# Editing a helical minibinder against carbonic anhydrase

Target, carbonic anhydrase: MILKEILAANKLFVSEYKDLIKKVSSKPKKQVAIFTCMDTRLVEFLEPALGIRRGDAKIIKNAGNTIRDGCTDVIRSLAAAVYLMGVKEILVIGHLDCGMATVEEGVLITRMREAGVPEEELQNMNILAWIGSFNDTEENIRHAVETIRRSPLIPREVPVHGLLFCPDNGEIRVVVNGYAPNTEG

Starting binder: NSDEEARRDARRARRLRRELRRLKRQVRAAMRREARGEGGEAVEDEIQRLRRQINEVLYDLAEVEFRMDQR

Computed backbone of the complex, before any changes:
Amino acid sequence: MILKEILAANKLFVSEYKDLIKKVSSKPKKQVAIFTCMDTRLVEFLEPALGIRRGDAKIIKNAGNTIRDGCTDVIRSLAAAVYLMGVKEILVIGHLDCGMATVEEGVLITRMREAGVPEEELQNMNILAWIGSFNDTEENIRHAVETIRRSPLIPREVPVHGLLFCPDNGEIRVVVNGYAPNTEG
Amino acid sequence: NSDEEARRDARRARRLRRELRRLKRQVRAAMRREARGEGGEAVEDEIQRLRRQINEVLYDLAEVEFRMDQR
């Protein structure tokens, strides 16, 4: 039972480590917000690969670091980070071998149906669009950057960068340099 | 057999707890030096390294002790 394991680990952590923890501000020391994927391989790996420590950054995650049409939750989180928490720059970080780039529609629908999702729900949605699947990782990164840049809720002076991360070796490649002039299209 | 596994877990838990005590002494000493303004970046790097080591030990210890409690 995962809950029992988590509570046991927390009890040990608190009893052995609480007095050794430095307090950190909720305002990110590096003044950066990172929007990235929920992929398990990034946990405790992406942060050190970027030189990010506890207290340095705001981190926002979803499936595939995708901003879907009509969805505002990522933009709301970034706006809060900029206006309320002193964030000055935004990074969108996608990664190689992302599971959202290989979603099989038929498999997904079958599994949802077997789990009891009502048929009328399945028939009333574009399921690949709903889950935020994509075909090209770099284009997905560019789209998310563009969406953030175009939002009237995000100040124009906040640079938005796009990076591609390799979960196997920690390497980063720049896909969009947010300091460069915006090229429309 | 299960008796051998229990003895291996107990030995591992004891080793991990000894290492944890050692690391905690080291990080406390480094934190005292930092609080006095000594060492600069070198002390900060040492504290960060020791914290990573402590987290690794706590991860392993949580797993071993949870397994022991389920027996």

All structures and binding effects described here are computed, and none has been measured.

## Asparagine 55 to arginine

Changing asparagine 55 to arginine, in the binder's second helix, is predicted to be very helpful. The asparagine only grazes the target's Phe13 and Tyr17, whereas arginine lies against Tyr17 and hydrogen-bonds to it. A long side chain with a polar tip plausibly suits both the ring and the hydroxyl of tyrosine. The binder's Tyr59 also gains contact with target Glu44. This variant becomes the baseline.

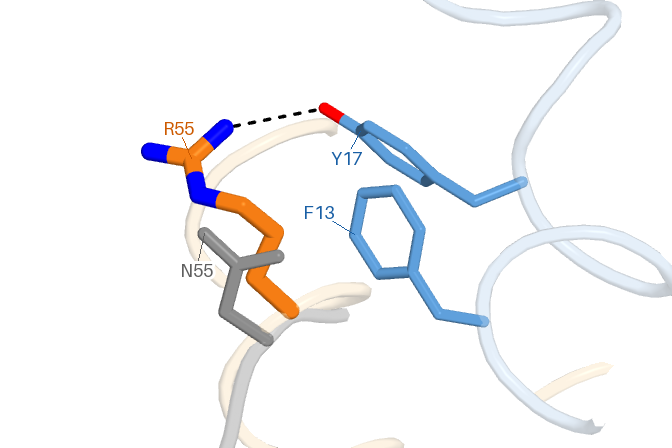
Asparagine 55 to arginine, with the old side chain in gray, the new one in orange, and target Phe13 and Tyr17 in blue. These views use one predicted model apiece and draw its polar contacts as dashes; a bond that most other predictions lack is treated as absent in the text.

## Leucine 20 to valine, isoleucine 54 to tyrosine, phenylalanine 66 to proline

With these edits together, the binder is far less likely to bind, by the model, and no reliable bound arrangement emerges. In the baseline, its Leu20 rests on target Glu16, Ile54 on Tyr17, and Phe66 on Lys4, Glu5 and Ala8. Valine shortens a side chain, tyrosine adds bulk and proline can disrupt a helix, but their effects cannot be separated. The baseline stands.

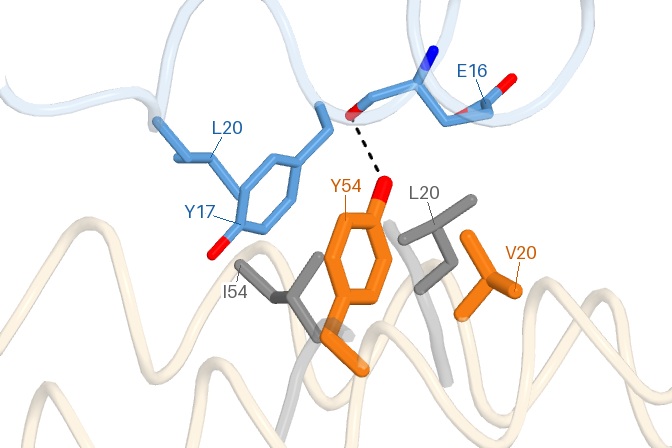
Leucine 20 to valine and isoleucine 54 to tyrosine, with target Glu16, Tyr17 and Leu20.

## Arginine 51 to tryptophan

Tryptophan at this second-helix position is computed to be strongly unfavorable and is not kept. Arginine lies along target Lys22 and hydrogen-bonds to the backbone of target Leu20. Tryptophan preserves that bond but trades Lys22 for Tyr17, and the binder's Arg55 loses its hydrogen bond to Tyr17. The bulky ring may disturb that pairing, at a cost that new contacts from the first helix do not repay.

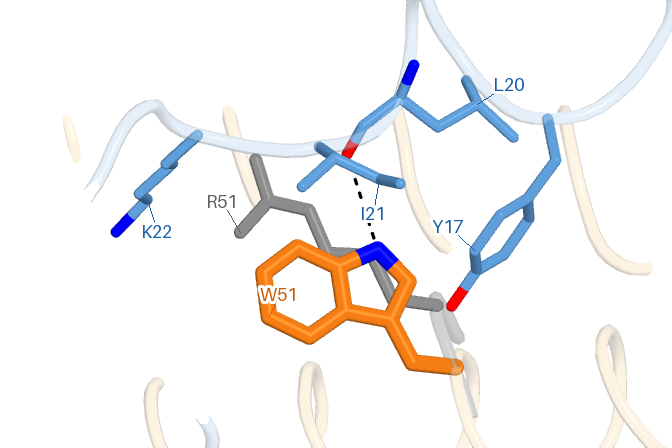
Arginine 51 to tryptophan, with target Tyr17, Leu20, Ile21 and Lys22.

## Tyrosine 59 to isoleucine

This second-helix edit is predicted to be harmless, though no improvement. Tyrosine touches and hydrogen-bonds to target Glu44, while isoleucine makes no lasting contact. The Glu44 interaction therefore appears dispensable. The baseline is unchanged.

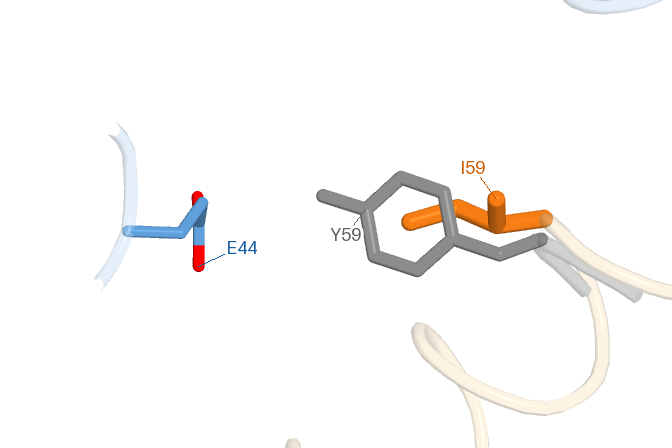
Tyrosine 59 to isoleucine, with target Glu44.

## Arginine 51 to methionine

Methionine here is expected to hurt, so arginine stays. It settles against the target's Tyr17 and Leu20 but gives up the Lys22 contact and the backbone hydrogen bond. Its flexibility may explain why it fares less badly than tryptophan, yet nonpolar contact does not seem to replace what arginine supplies.

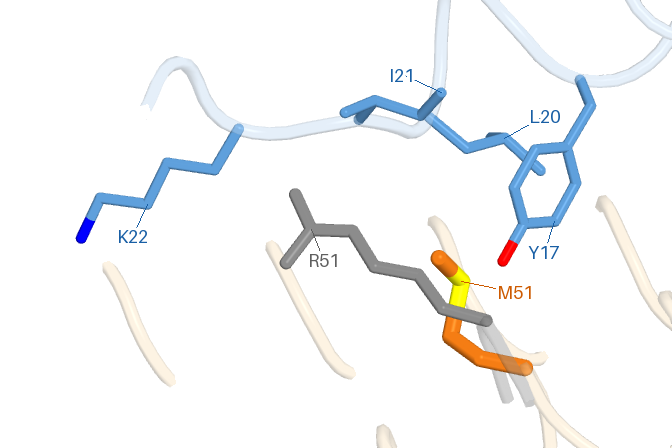
Arginine 51 to methionine, with target Tyr17, Leu20, Ile21 and Lys22.

## Phenylalanine 66 to tyrosine

The edit, late in the second helix, is computed to be neutral. Either ring covers the target's Lys4, Glu5 and Ala8, suggesting that the aromatic surface does the work and the hydroxyl adds little. The baseline keeps phenylalanine.

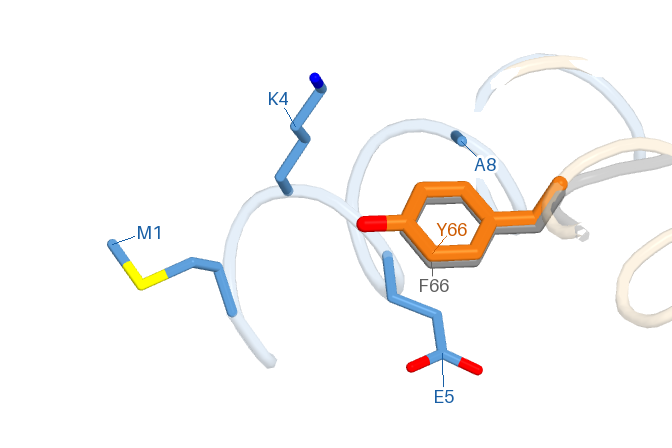
Phenylalanine 66 to tyrosine, with target Met1, Lys4, Glu5 and Ala8.

## Glutamine 48 to aspartate

Aspartate at this second-helix position makes the design more likely to bind, by the model. Glutamine simply leans on target Arg53, whereas aspartate forms salt bridges with Arg53 and Lys22. Negative charge may suit these basic loop residues, although the binder's Arg51 and Arg52 now sit close to them as well. Elsewhere, binder Met31 meets target Leu20, and binder Glu56 is no longer near the like charge of target Glu44. The variant becomes the baseline.

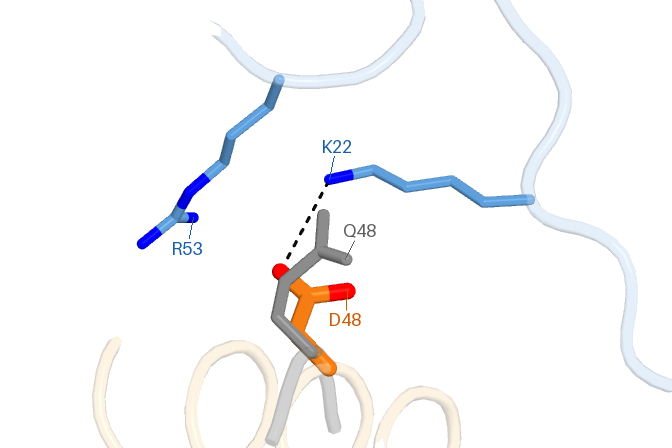
Glutamine 48 to aspartate, with target Lys22 and Arg53.

## Glutamate 65 to leucine

Leucine at this position in the second helix is expected neither to help nor to hurt. It makes nonpolar contact with target Leu12, which glutamate hardly reaches. However, binder Arg17 loses its salt bridge to target Glu16, and binder Glu56 again approaches target Glu44, so gains and losses may cancel. The edit is not carried forward.

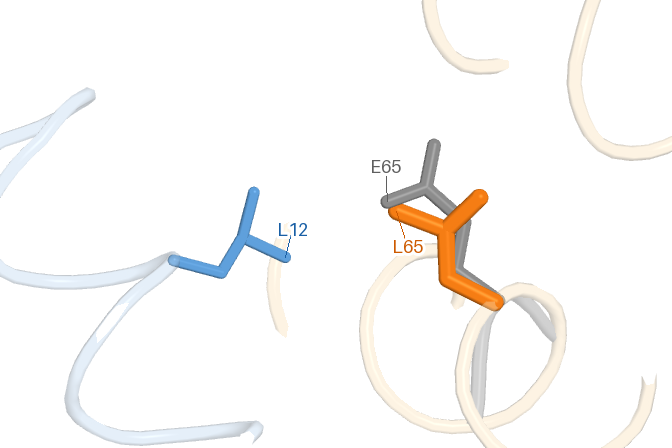
Glutamate 65 to leucine, with target Leu12.

## Leucine 20 to aspartate

This first-helix edit is predicted to be very harmful and is dropped. Leucine lies against target Glu16, while aspartate brings a negative charge close to that acidic side chain. Repulsion is the likely cause, and the disturbance seems to spread, since binder Leu58 loses touch with target Leu12.

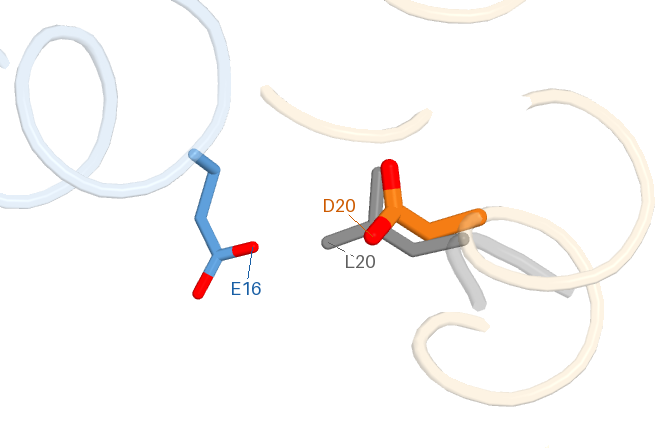
Leucine 20 to aspartate in the binder, with target Glu16.

## Arginine 51 to valine

Valine is computed to be strongly unfavorable, and the baseline stands. Arginine now spans the target's Tyr17, Lys22 and Leu20 backbone, but the short valine reaches only Tyr17. The binder also loses the salt bridge from Asp48 to target Lys22 and the hydrogen bond from Arg55 to target Tyr17, though its Asp45 pairs with target Arg53. Arginine's combination of reach and polarity seems hard to replace, even beside a like charge.

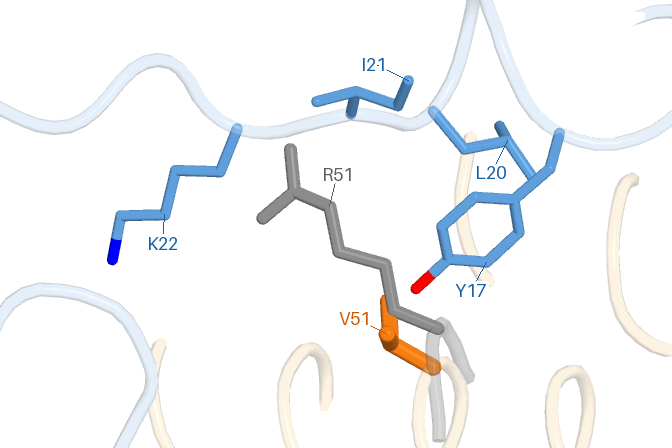
Arginine 51 to valine, with target Tyr17, Leu20, Ile21 and Lys22.

## Asparagine 1 to serine, tyrosine 59 to threonine, glutamate 63 to proline

Together these edits are expected to help, and they enter the baseline. Position 1 is at the binder's tip and the others are in its second helix; none holds a steady contact with the target before or after. Binder Arg55 and Leu58 both gain contact with target Phe13, perhaps through a small shift of the helix. Direct contacts do not explain the gain, and no single edit can be credited.

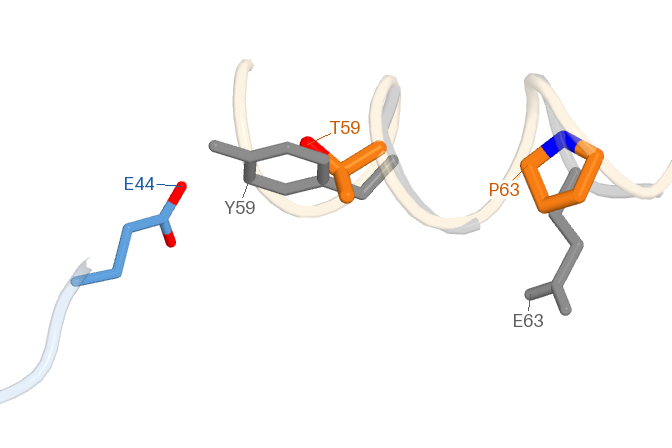
Tyrosine 59 to threonine and glutamate 63 to proline, with target Glu44.

## Methionine 31 to arginine, arginine 52 to isoleucine, leucine 61 to glutamate

The combination is predicted to be very harmful, leaving no dependable model of the complex, and is set aside. In the baseline, binder Met31 touches target Leu20, Arg52 sits near target Arg53, and Leu61 touches target Leu12. Placing charges against those leucines could outweigh any relief of repulsion at position 52, but the responsible edit is unknown.

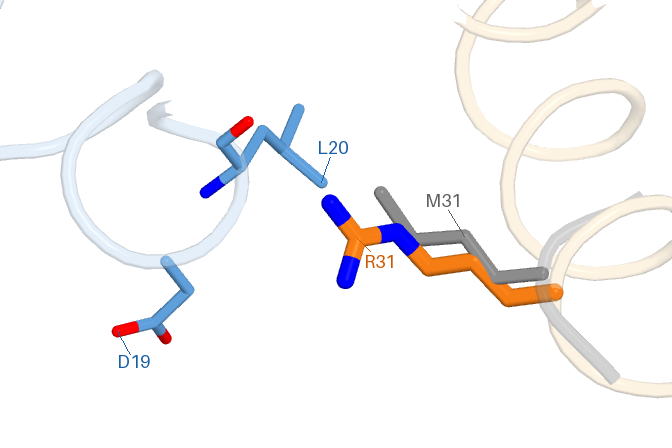
Methionine 31 to arginine, overlaid on the baseline's pose, with target Asp19 and Leu20.

## Arginine 17 to histidine, arginine 55 to lysine, phenylalanine 66 to asparagine

By the model, this variant is much less likely to bind. Histidine, in the first helix, loses the salt bridge to target Glu16. Lysine still touches target Tyr17 but lacks arginine's hydrogen bond and its contact with Phe13. Asparagine only brushes target Glu5 and Ala8, where the ring made fuller contact. Any of these losses could contribute, and none of the edits is kept.

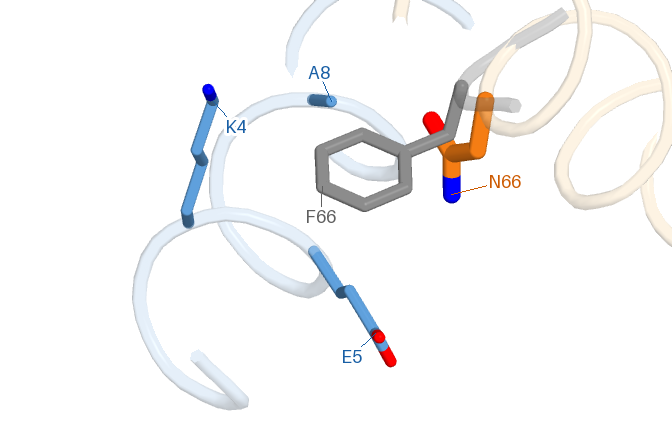
Phenylalanine 66 to asparagine, with target Lys4, Glu5 and Ala8.

## Aspartate 48 to tyrosine

Tyrosine here is predicted to be harmless, with no clear gain. It exchanges the salt bridge to target Lys22 for contact with target Arg53. The binder's Arg51 and Arg52 no longer crowd like charges, while its Met31 leaves target Leu20. Negative charge is apparently not the only way to suit this site. Aspartate remains in the baseline.

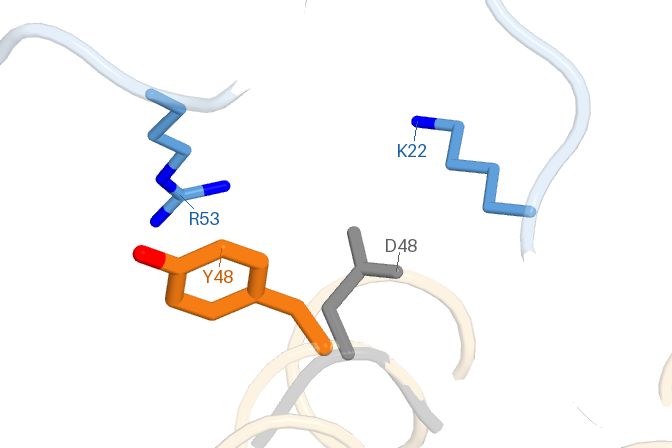
Aspartate 48 to tyrosine, with target Lys22 and Arg53.

## Leucine 58 to arginine

This edit is expected to hurt badly, and the variant has no convincing bound arrangement. Leucine, on the second helix, nestles among the target's Leu12, Phe13, Glu16 and Tyr17. A long, charged side chain probably cannot fit this largely nonpolar site, even with Glu16 nearby. Leucine is retained.

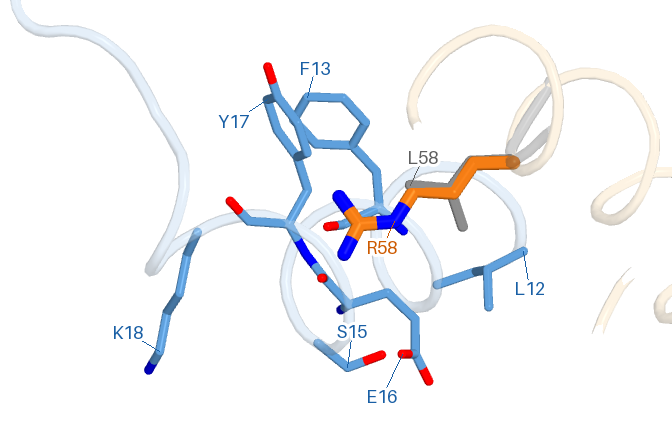
Leucine 58 to arginine, overlaid on the baseline's pose, with target Leu12, Phe13, Ser15, Glu16, Tyr17 and Lys18.

## Lysine 24 to phenylalanine

Phenylalanine at this first-helix position is computed to be unfavorable and is not adopted. Lysine forms a salt bridge with target Glu16, hydrogen-bonds to its backbone and lies against both it and target Leu20. The ring keeps only the Leu20 contact, which suggests that the charged tip matters. Binder Arg51 also slips from target Tyr17, and binder Leu58 from target Phe13.

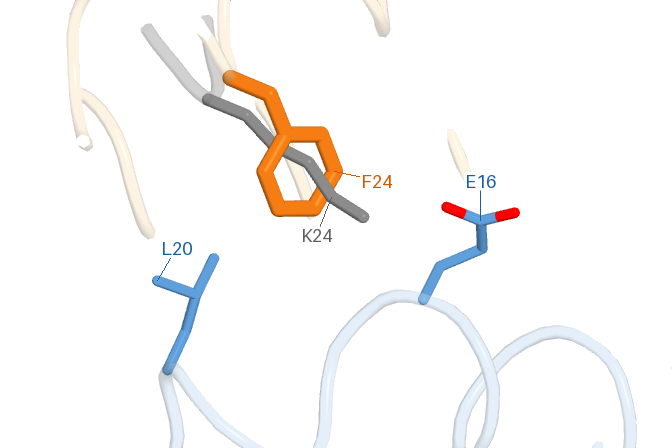
Lysine 24 to phenylalanine, with target Glu16 and Leu20.

## What the target asks of a binder

The best design carries Ser1, Asp48, Arg55, Thr59 and Pro63. It has a confidently modelled interface and is predicted to be far more likely to bind than the starting design.

Final binder: SSDEEARRDARRARRLRRELRRLKRQVRAAMRREARGEGGEAVEDEIDRLRRQIREVLTDLAPVEFRMDQR

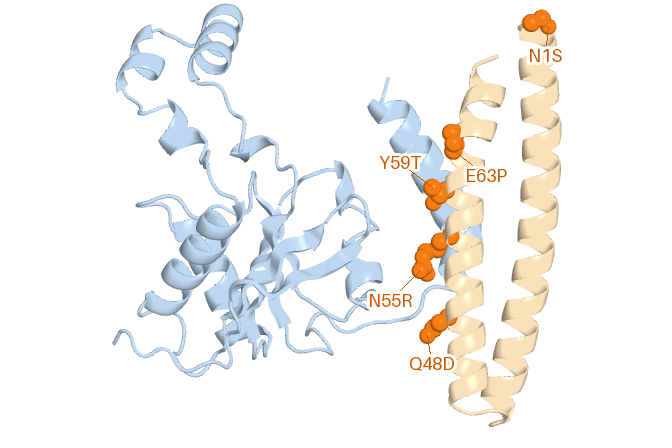
The final complex, with the target in pale blue, the binder in pale orange, and side chains that differ from the start as orange spheres.

The predictions favor a nonpolar center, with binder Leu58 among the target's Leu12, Phe13 and Tyr17. Binder Ile54, Leu61, Val27 and Met31 extend the nonpolar contact, though none is tested alone. Either phenylalanine or tyrosine serves at position 66.

Around that center, the predictions favor long side chains with polar tips: Arg55 for target Tyr17, Arg51 for the target's Leu20 backbone and Lys22, and Lys24 for target Glu16, which binder Arg17 also engages. Facing target Lys22 and Arg53, position 48 accepts aspartate or tyrosine, while positions 59 and 65 appear tolerant.

The choices predicted to weaken binding are a charge at binder position 58, an acid at position 20 beside target Glu16, and nonpolar replacements for Lys24 or Arg51.